Nanobody replacements at a tyrosine loop of a cupredoxin domain

A tyrosine projects from a loop of the target, a cupredoxin domain-containing protein from Acidobacteriaceae, and meets both the framework and the CDRs of a nanobody. Every structure and binding effect here comes from computational prediction, not measurement.

Target: MRFIQSAVIAAALVVLNPMSRFAQQAQVKSTVPVITIHARRYEFSPANIILKQGQQVKLVFVSDDVTHSLAVAGLGLEVRIKKNHSSEVLLTPSKAGNFEGECSIYCGAGHDRMKLGIHVEK

Starting nanobody: QVKLEESGGGLVQAGGSLRLSCAASGRTFSLYIFGWFRQTPGKERELVAAISKRGNITHYADSVKGRFTISRDNAKSTVYLQMNSLKPEDTAVYYCAARELGESTQYWGPGTQVTVSS

A model of the two together, with the target as the first chain:
Amino acid sequence: MRFIQSAVIAAALVVLNPMSRFAQQAQVKSTVPVITIHARRYEFSPANIILKQGQQVKLVFVSDDVTHSLAVAGLGLEVRIKKNHSSEVLLTPSKAGNFEGECSIYCGAGHDRMKLGIHVEK
Amino acid sequence: QVKLEESGGGLVQAGGSLRLSCAASGRTFSLYIFGWFRQTPGKERELVAAISKRGNITHYADSVKGRFTISRDNAKSTVYLQMNSLKPEDTAVYYCAARELGESTQYWGPGTQVTVSS
């Protein structure tokens, strides 16, 4: 009877279609490392961080008091750190070495003491 | 080195406006970040307004936010503080400060007096 053909269709469809459509389901990528840096008058905390050359990292800047800014000329970074906001930067360092970041906007008379050491390992 | 000189201070009635100028000479103006500070006798200098090297980031003390505006003009090597809706509490000597990123030395102008009468 032709109904057998219909039943075959049902079996065939169920098996074939779902497999090929979800086969390319995106595998969850490795999570990007996150480093949180607090800014306050007159320091960054932590004051030193370690990154790896060629490895993407998310830097999260949080102000504990007033507006701050970070500049890292050797890495081409300038980040505004607003009071009551989280500032996020994705960075993949291309050069190994030691880089110094500093507060790049006046936050008070002692603002020049605000330094961030960044070591990029090979 | 940079040399800083403020101008535009004076006596003004409450509710009035003044524009302070800070002329910078010596080294390339575009290398510096700037701040306006003020000081009354017996107190420490207070940061009033700050501007980043490129001028795209600003900061204001809560007491002046919405009334004061800092700006910079690289072509004229000058930093400005526009002060609107002035109050007697704004009476102070106003100082321009500058610093080159990567250097620890801060440069100061001699200051300009602003007096706001009620």
């Amino acid at each position: 009877m032709r109904f057998i053909q219909s039943a075959v269709i049902a079996a065939a469809l169920v098996v074939l279609n779902p497999m090929s459509r979800f086969a390319q389901q995106a595998q969850v990528k490795s999570t990007v490392p996150v480093i949180t840096i607090h800014a306050r008058r007159y320091e960054f905390s932590p004051a030193n961080i370690i990154l790896k050359q060629g490895q993407q990292v998310k830097l999260v800047f949080v102000s504990d008091d007033v507006t701050h800014s970070l500049a890292v000329a050797g890495l081409g970074l300038e980040v505004r750190i607003k009071k009551n906001h989280s500032s996020e930067v994705l960075l993949t360092p291309s050069k190994a070495g030691n880089f110094e970041g500093e507060c790049s906007i006046y936050c008070g008379a002692g603002h020049d003491r605000m330094k961030l050491g960044i070591h990029v390992e090979k | 080195q940079v040399k800083l000189e403020e101008s535009g201070g004076g006596l003004v009635q409450a509710g009035g406006s003044l524009r302070l100028s800070c002329a910078a000479s010596g080294r390339t103006f575009s290398l510096y970040i700037f701040g306006w500070f003020r000081q009354t006798p017996g107190k420490e200098r207070e940061l009033v307004a700050a501007i980043s090297k490129r001028g795209n980031i600003t900061h204001y003390a809560d007491s002046v936010k919405g009334r004061f505006t800092i700006s910079r003009d690289n072509a004229k090597s000058t930093v400005y503080l526009q002060m609107n809706s002035l109050k007697p509490e704004d009476t102070a000597v106003y100082y321009c400060a500058a610093r080159e990123l990567g250097e620890s030395t801060q440069y100061w102008g001699p200051g300009t007096q602003v007096t706001v009468s009620s």

Numbering is sequential along each chain, with no antibody scheme. The tyrosine is target Y106, distinct from binder Q106. Replacements are always in the binder and are made on the template, the best design so far.

According to the prediction, I33Y/N56D/A97V makes the binder better at holding the target. In CDR1, Y33 keeps the isoleucine's contacts with target S104, I105, Y106 and H111 and adds a hydrogen bond to the histidine. In CDR2, D56 forms a salt bridge with target R80, while CDR3's V97 offers target Y106 more nonpolar surface than alanine. Any of these could contribute. This becomes the template.

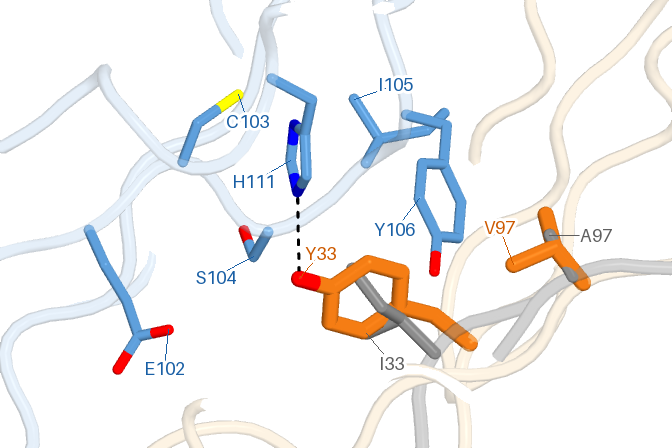
I33Y and A97V beside target S104, I105, Y106 and H111, with old side chains gray, new ones orange and target residues blue. Dashes in these pictures mark polar contacts in a single prediction; a bond that most other predictions lack is treated as absent in the text.

For the Y33K/R54T variant, we'd expect binding much weaker than the template's. It has no reliable placement on the target. Lysine puts a charge where the ring lay against target I105 and Y106, a plausible cost, though CDR2 also loses an arginine that grazed target E78.

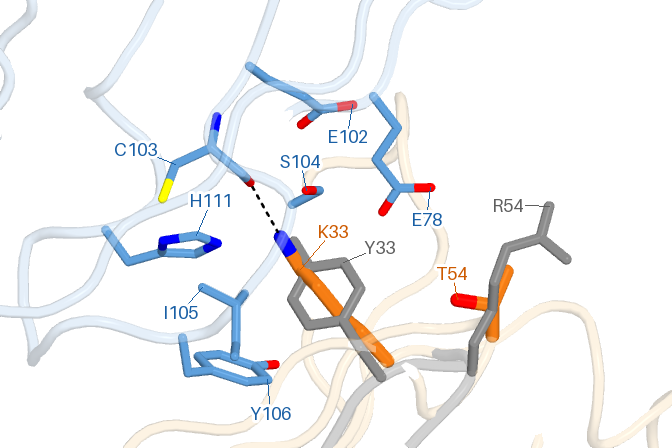
Y33K and R54T with target E78, I105, Y106 and H111.

T58S/V97L likely makes a far looser binder. Position 58 in CDR2 hardly meets the target either way. L97 still touches target Y106, but binder F37 loses that ring, and binder Q106 shifts its hydrogen bond from it to target D112. The longer leucine may be displacing the tyrosine.

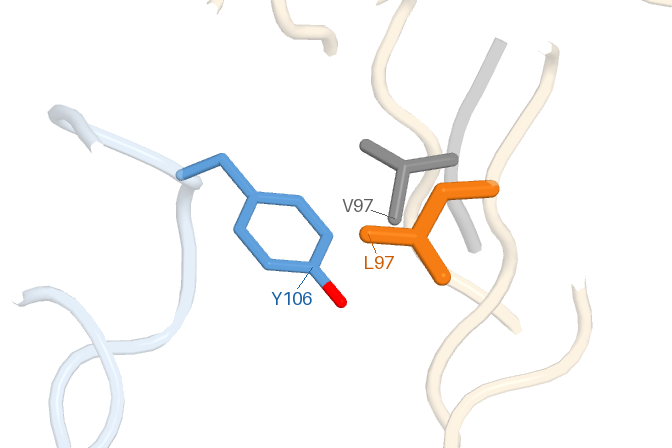
V97L beside target Y106.

As a result of F34Y/A98R/G102R, predicted affinity falls sharply, and the complex becomes too uncertain to read. Binder F34 and A98 only brushed target Y106, whereas G102 in CDR3 made a backbone hydrogen bond to target E102. Arginine could pair with that glutamate, but may not fit where glycine does.

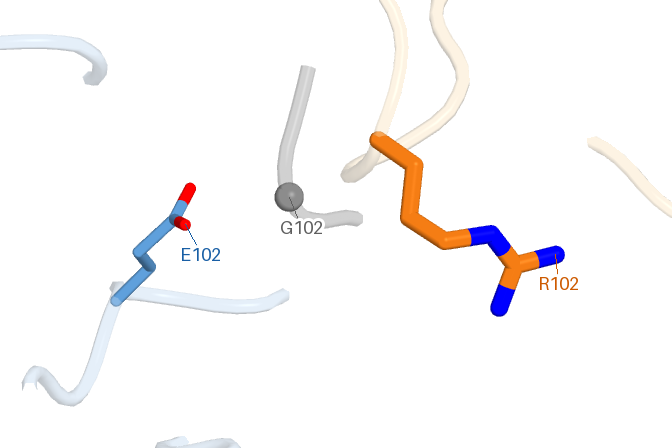
G102R beside target E102.

In our computational screen, I57T/G102R greatly weakens binding, leaving no dependable binding mode. CDR2's I57 lay against target R80 and I105, and threonine is smaller and more polar. With the glycine replaced too, the costs cannot be separated.

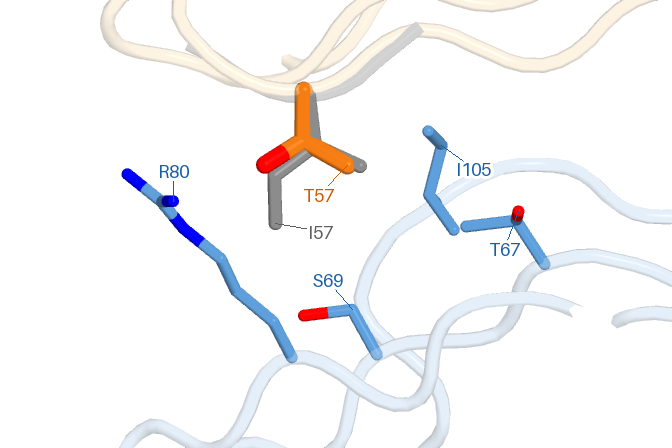
I57T laid onto the template's pose, near target T67, S69, R80 and I105.

The model says S52A/G102D severely weakens the interface, and it cannot place the binder with confidence. S52 in CDR2 only skimmed target I105. Aspartate would bring a negative charge toward target E102, but since the arginine designs also fared badly, losing glycine is the simpler suspect.

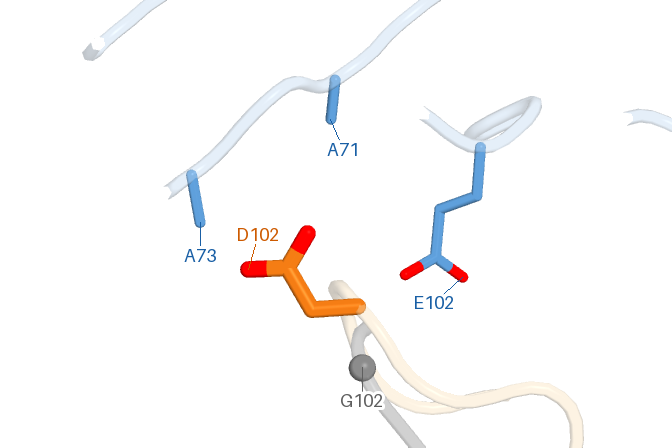
G102D laid onto the template's pose, near target A71, A73 and E102.

By the prediction, D56E/V97W/A98F leaves the binder far worse at holding the target, with no settled arrangement. Glutamate preserves the charge that paired with target R80. The two large rings enter CDR3 beside target Y106, so crowding seems the likelier problem.

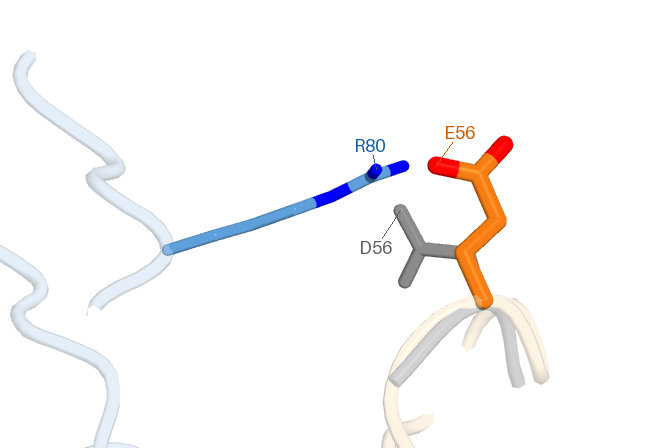
D56E laid onto the template's pose, beside target R80.

With Y33I/I57L, we'd expect stronger binding than the template's. I33 gives up target H111 but keeps S104, I105 and Y106, while binder R99 hydrogen-bonds to the histidine and forms a salt bridge with target E102. L57 adds target T67 to the R80 and I105 contacts. The tyrosine's hydrogen bond thus looks dispensable. This is the new template.

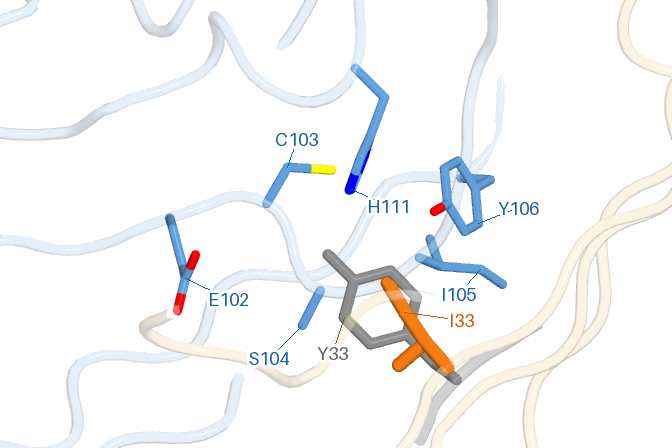
Y33I beside target S104, I105, Y106 and H111.

F29L/E100R likely gives a tighter binder. Neither position, in CDR1 and CDR3 respectively, touches the target steadily before or after. Binder K53 gains a salt bridge with target E78, but direct contacts at the replaced sites do not explain the improvement. Both replacements join the template.

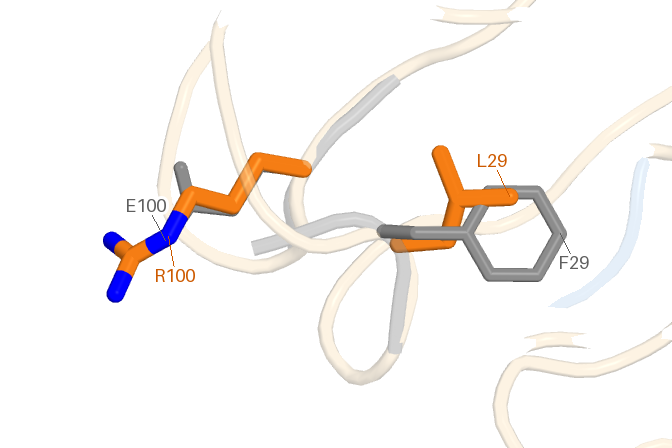
F29L and E100R, with no target residue close enough to draw.

Following S52D/L101F/G102A, computed affinity drops steeply, and the binder's position becomes uncertain. S52D sets a charge near target S104 and I105, and L101F enlarges a CDR3 side chain that rested on target E102 and S104. Even alanine may be too much at binder position 102, though it is not tested alone.

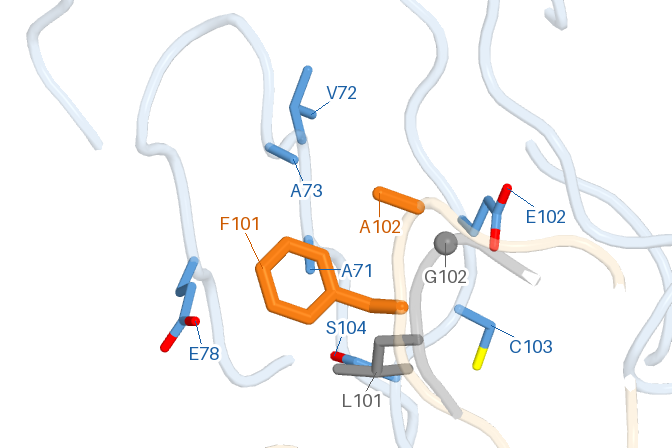
L101F and G102A near target A71, E78, E102 and S104.

In the computational screen, I33L/L57F leaves binding about unchanged. L33 loses target I105, while the broader F57 adds target S69. Binder D62 gains a salt bridge with target K83 as binder K53 loses its own with target E78. Gains and losses may cancel, and the template stays.

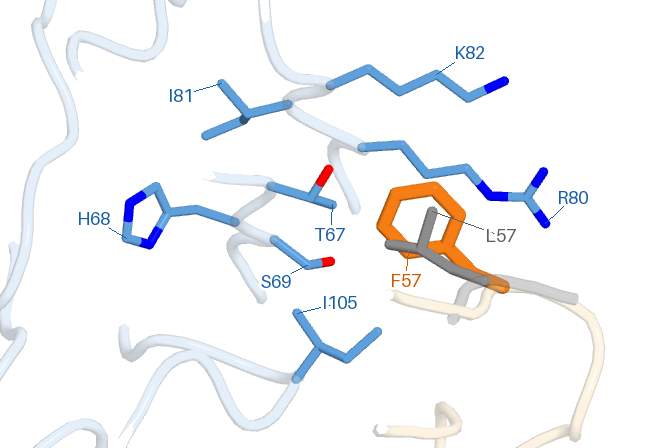
L57F beside target T67, S69, R80, K82 and I105.

The model says A50I/L101S/Q106L greatly weakens the interface, and it finds no convincing complex. CDR2's small A50 sat against target I105 and Y106, where isoleucine may crowd. Serine offers target E102 and S104 less surface than L101 did, and leucine cannot make binder Q106's side-chain hydrogen bond to the tyrosine.

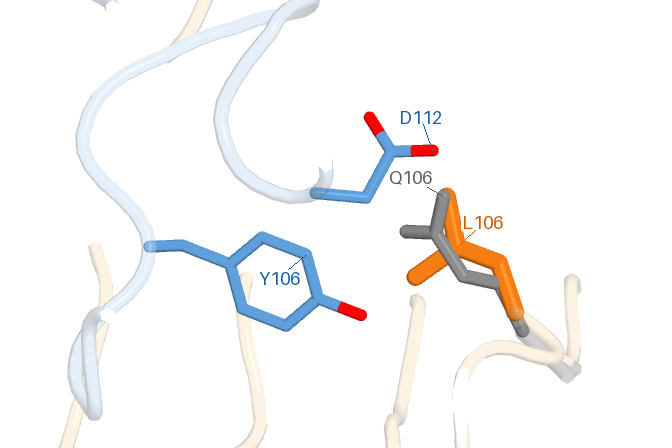
Q106L laid onto the template's pose, near target Y106 and D112.

According to the prediction, S52N/R99K makes the binder about as good at holding the target. N52 stays marginal. K99 keeps the salt bridge with target E102 and leans on target Y106, but loses arginine's hydrogen bonds to target H111 and the C103 backbone. The charge may matter more than those bonds. The template is kept.

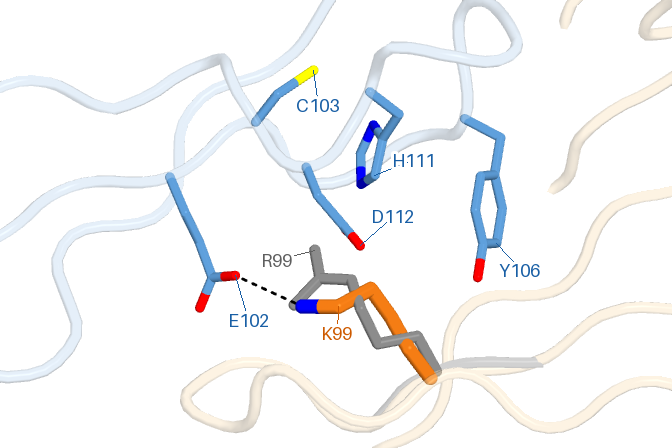
R99K near target E102, C103, Y106 and H111.

For R99N/G102I, we'd expect much weaker binding, and no trustworthy pose emerges. Neutral asparagine cannot form the salt bridge with target E102, and bulky isoleucine replaces the glycine bonded to that same residue. Either could account for the loss.

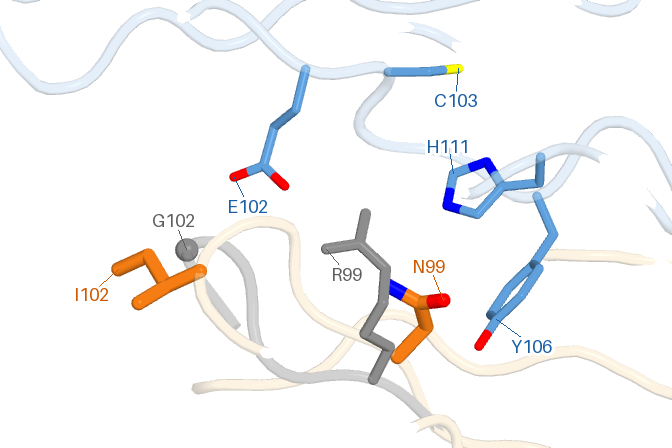
R99N and G102I laid onto the template's pose, near target E102, C103, Y106 and H111.

T58V/V97F likely loosens binding greatly, and the placement is again unreliable. T58 only grazed target T67 and I105. Phenylalanine, like leucine and tryptophan, probably overfills the space that V97 occupies beside target Y106.

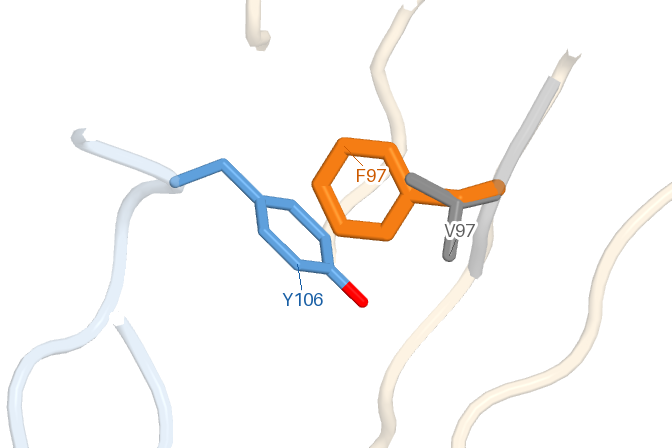
V97F laid onto the template's pose, beside target Y106.

As a result of I33Y/G35S/R54K, predicted affinity decreases substantially. Y33 hydrogen-bonds to target H111 but loses target Y106, and K54 lacks arginine's salt bridge with target E78. Framework residues F37 and L47 lose contacts along target C107 to A109. Since Y33 was tolerated earlier, the added side chain at 35, in CDR1 near the target tyrosine, may be unseating the loop, though it is not isolated.

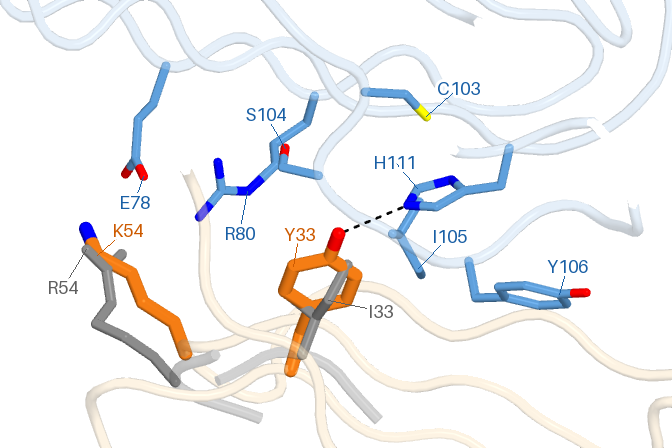
I33Y and R54K near target E78, R80, S104, I105, Y106 and H111.

The best design carries F29L/N56D/I57L/A97V/E100R. Its modelled interface is confident, and it is predicted to bind far better than the start.

Final nanobody: QVKLEESGGGLVQAGGSLRLSCAASGRTLSLYIFGWFRQTPGKERELVAAISKRGDLTHYADSVKGRFTISRDNAKSTVYLQMNSLKPEDTAVYYCVARRLGESTQYWGPGTQVTVSS

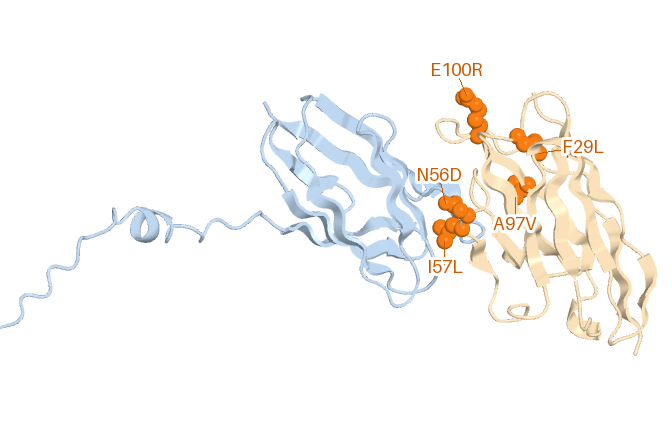
The final complex, with the target pale blue, the binder pale orange and side chains that differ from the start as orange spheres.

The predictions favor a snug, mostly nonpolar seat for the target loop from I105 to A109, formed by binder I33, F37, L47, A50 and V97, with Q106 hydrogen-bonding to the target tyrosine. Binder position 57 suits a sizeable hydrophobic residue against target T67, R80 and I105. Target E102 appears to want arginine or lysine at binder 99, with L101 and G102 alongside. Binder K53 and R54 pair with target E78, while D56's early salt bridge is absent from the final interface.

They disfavor anything larger than valine at binder 97 and any replacement of G102, and more tentatively a charge at 33 or added bulk at 35 and 50. Every design combines replacements, so these preferences remain inferences.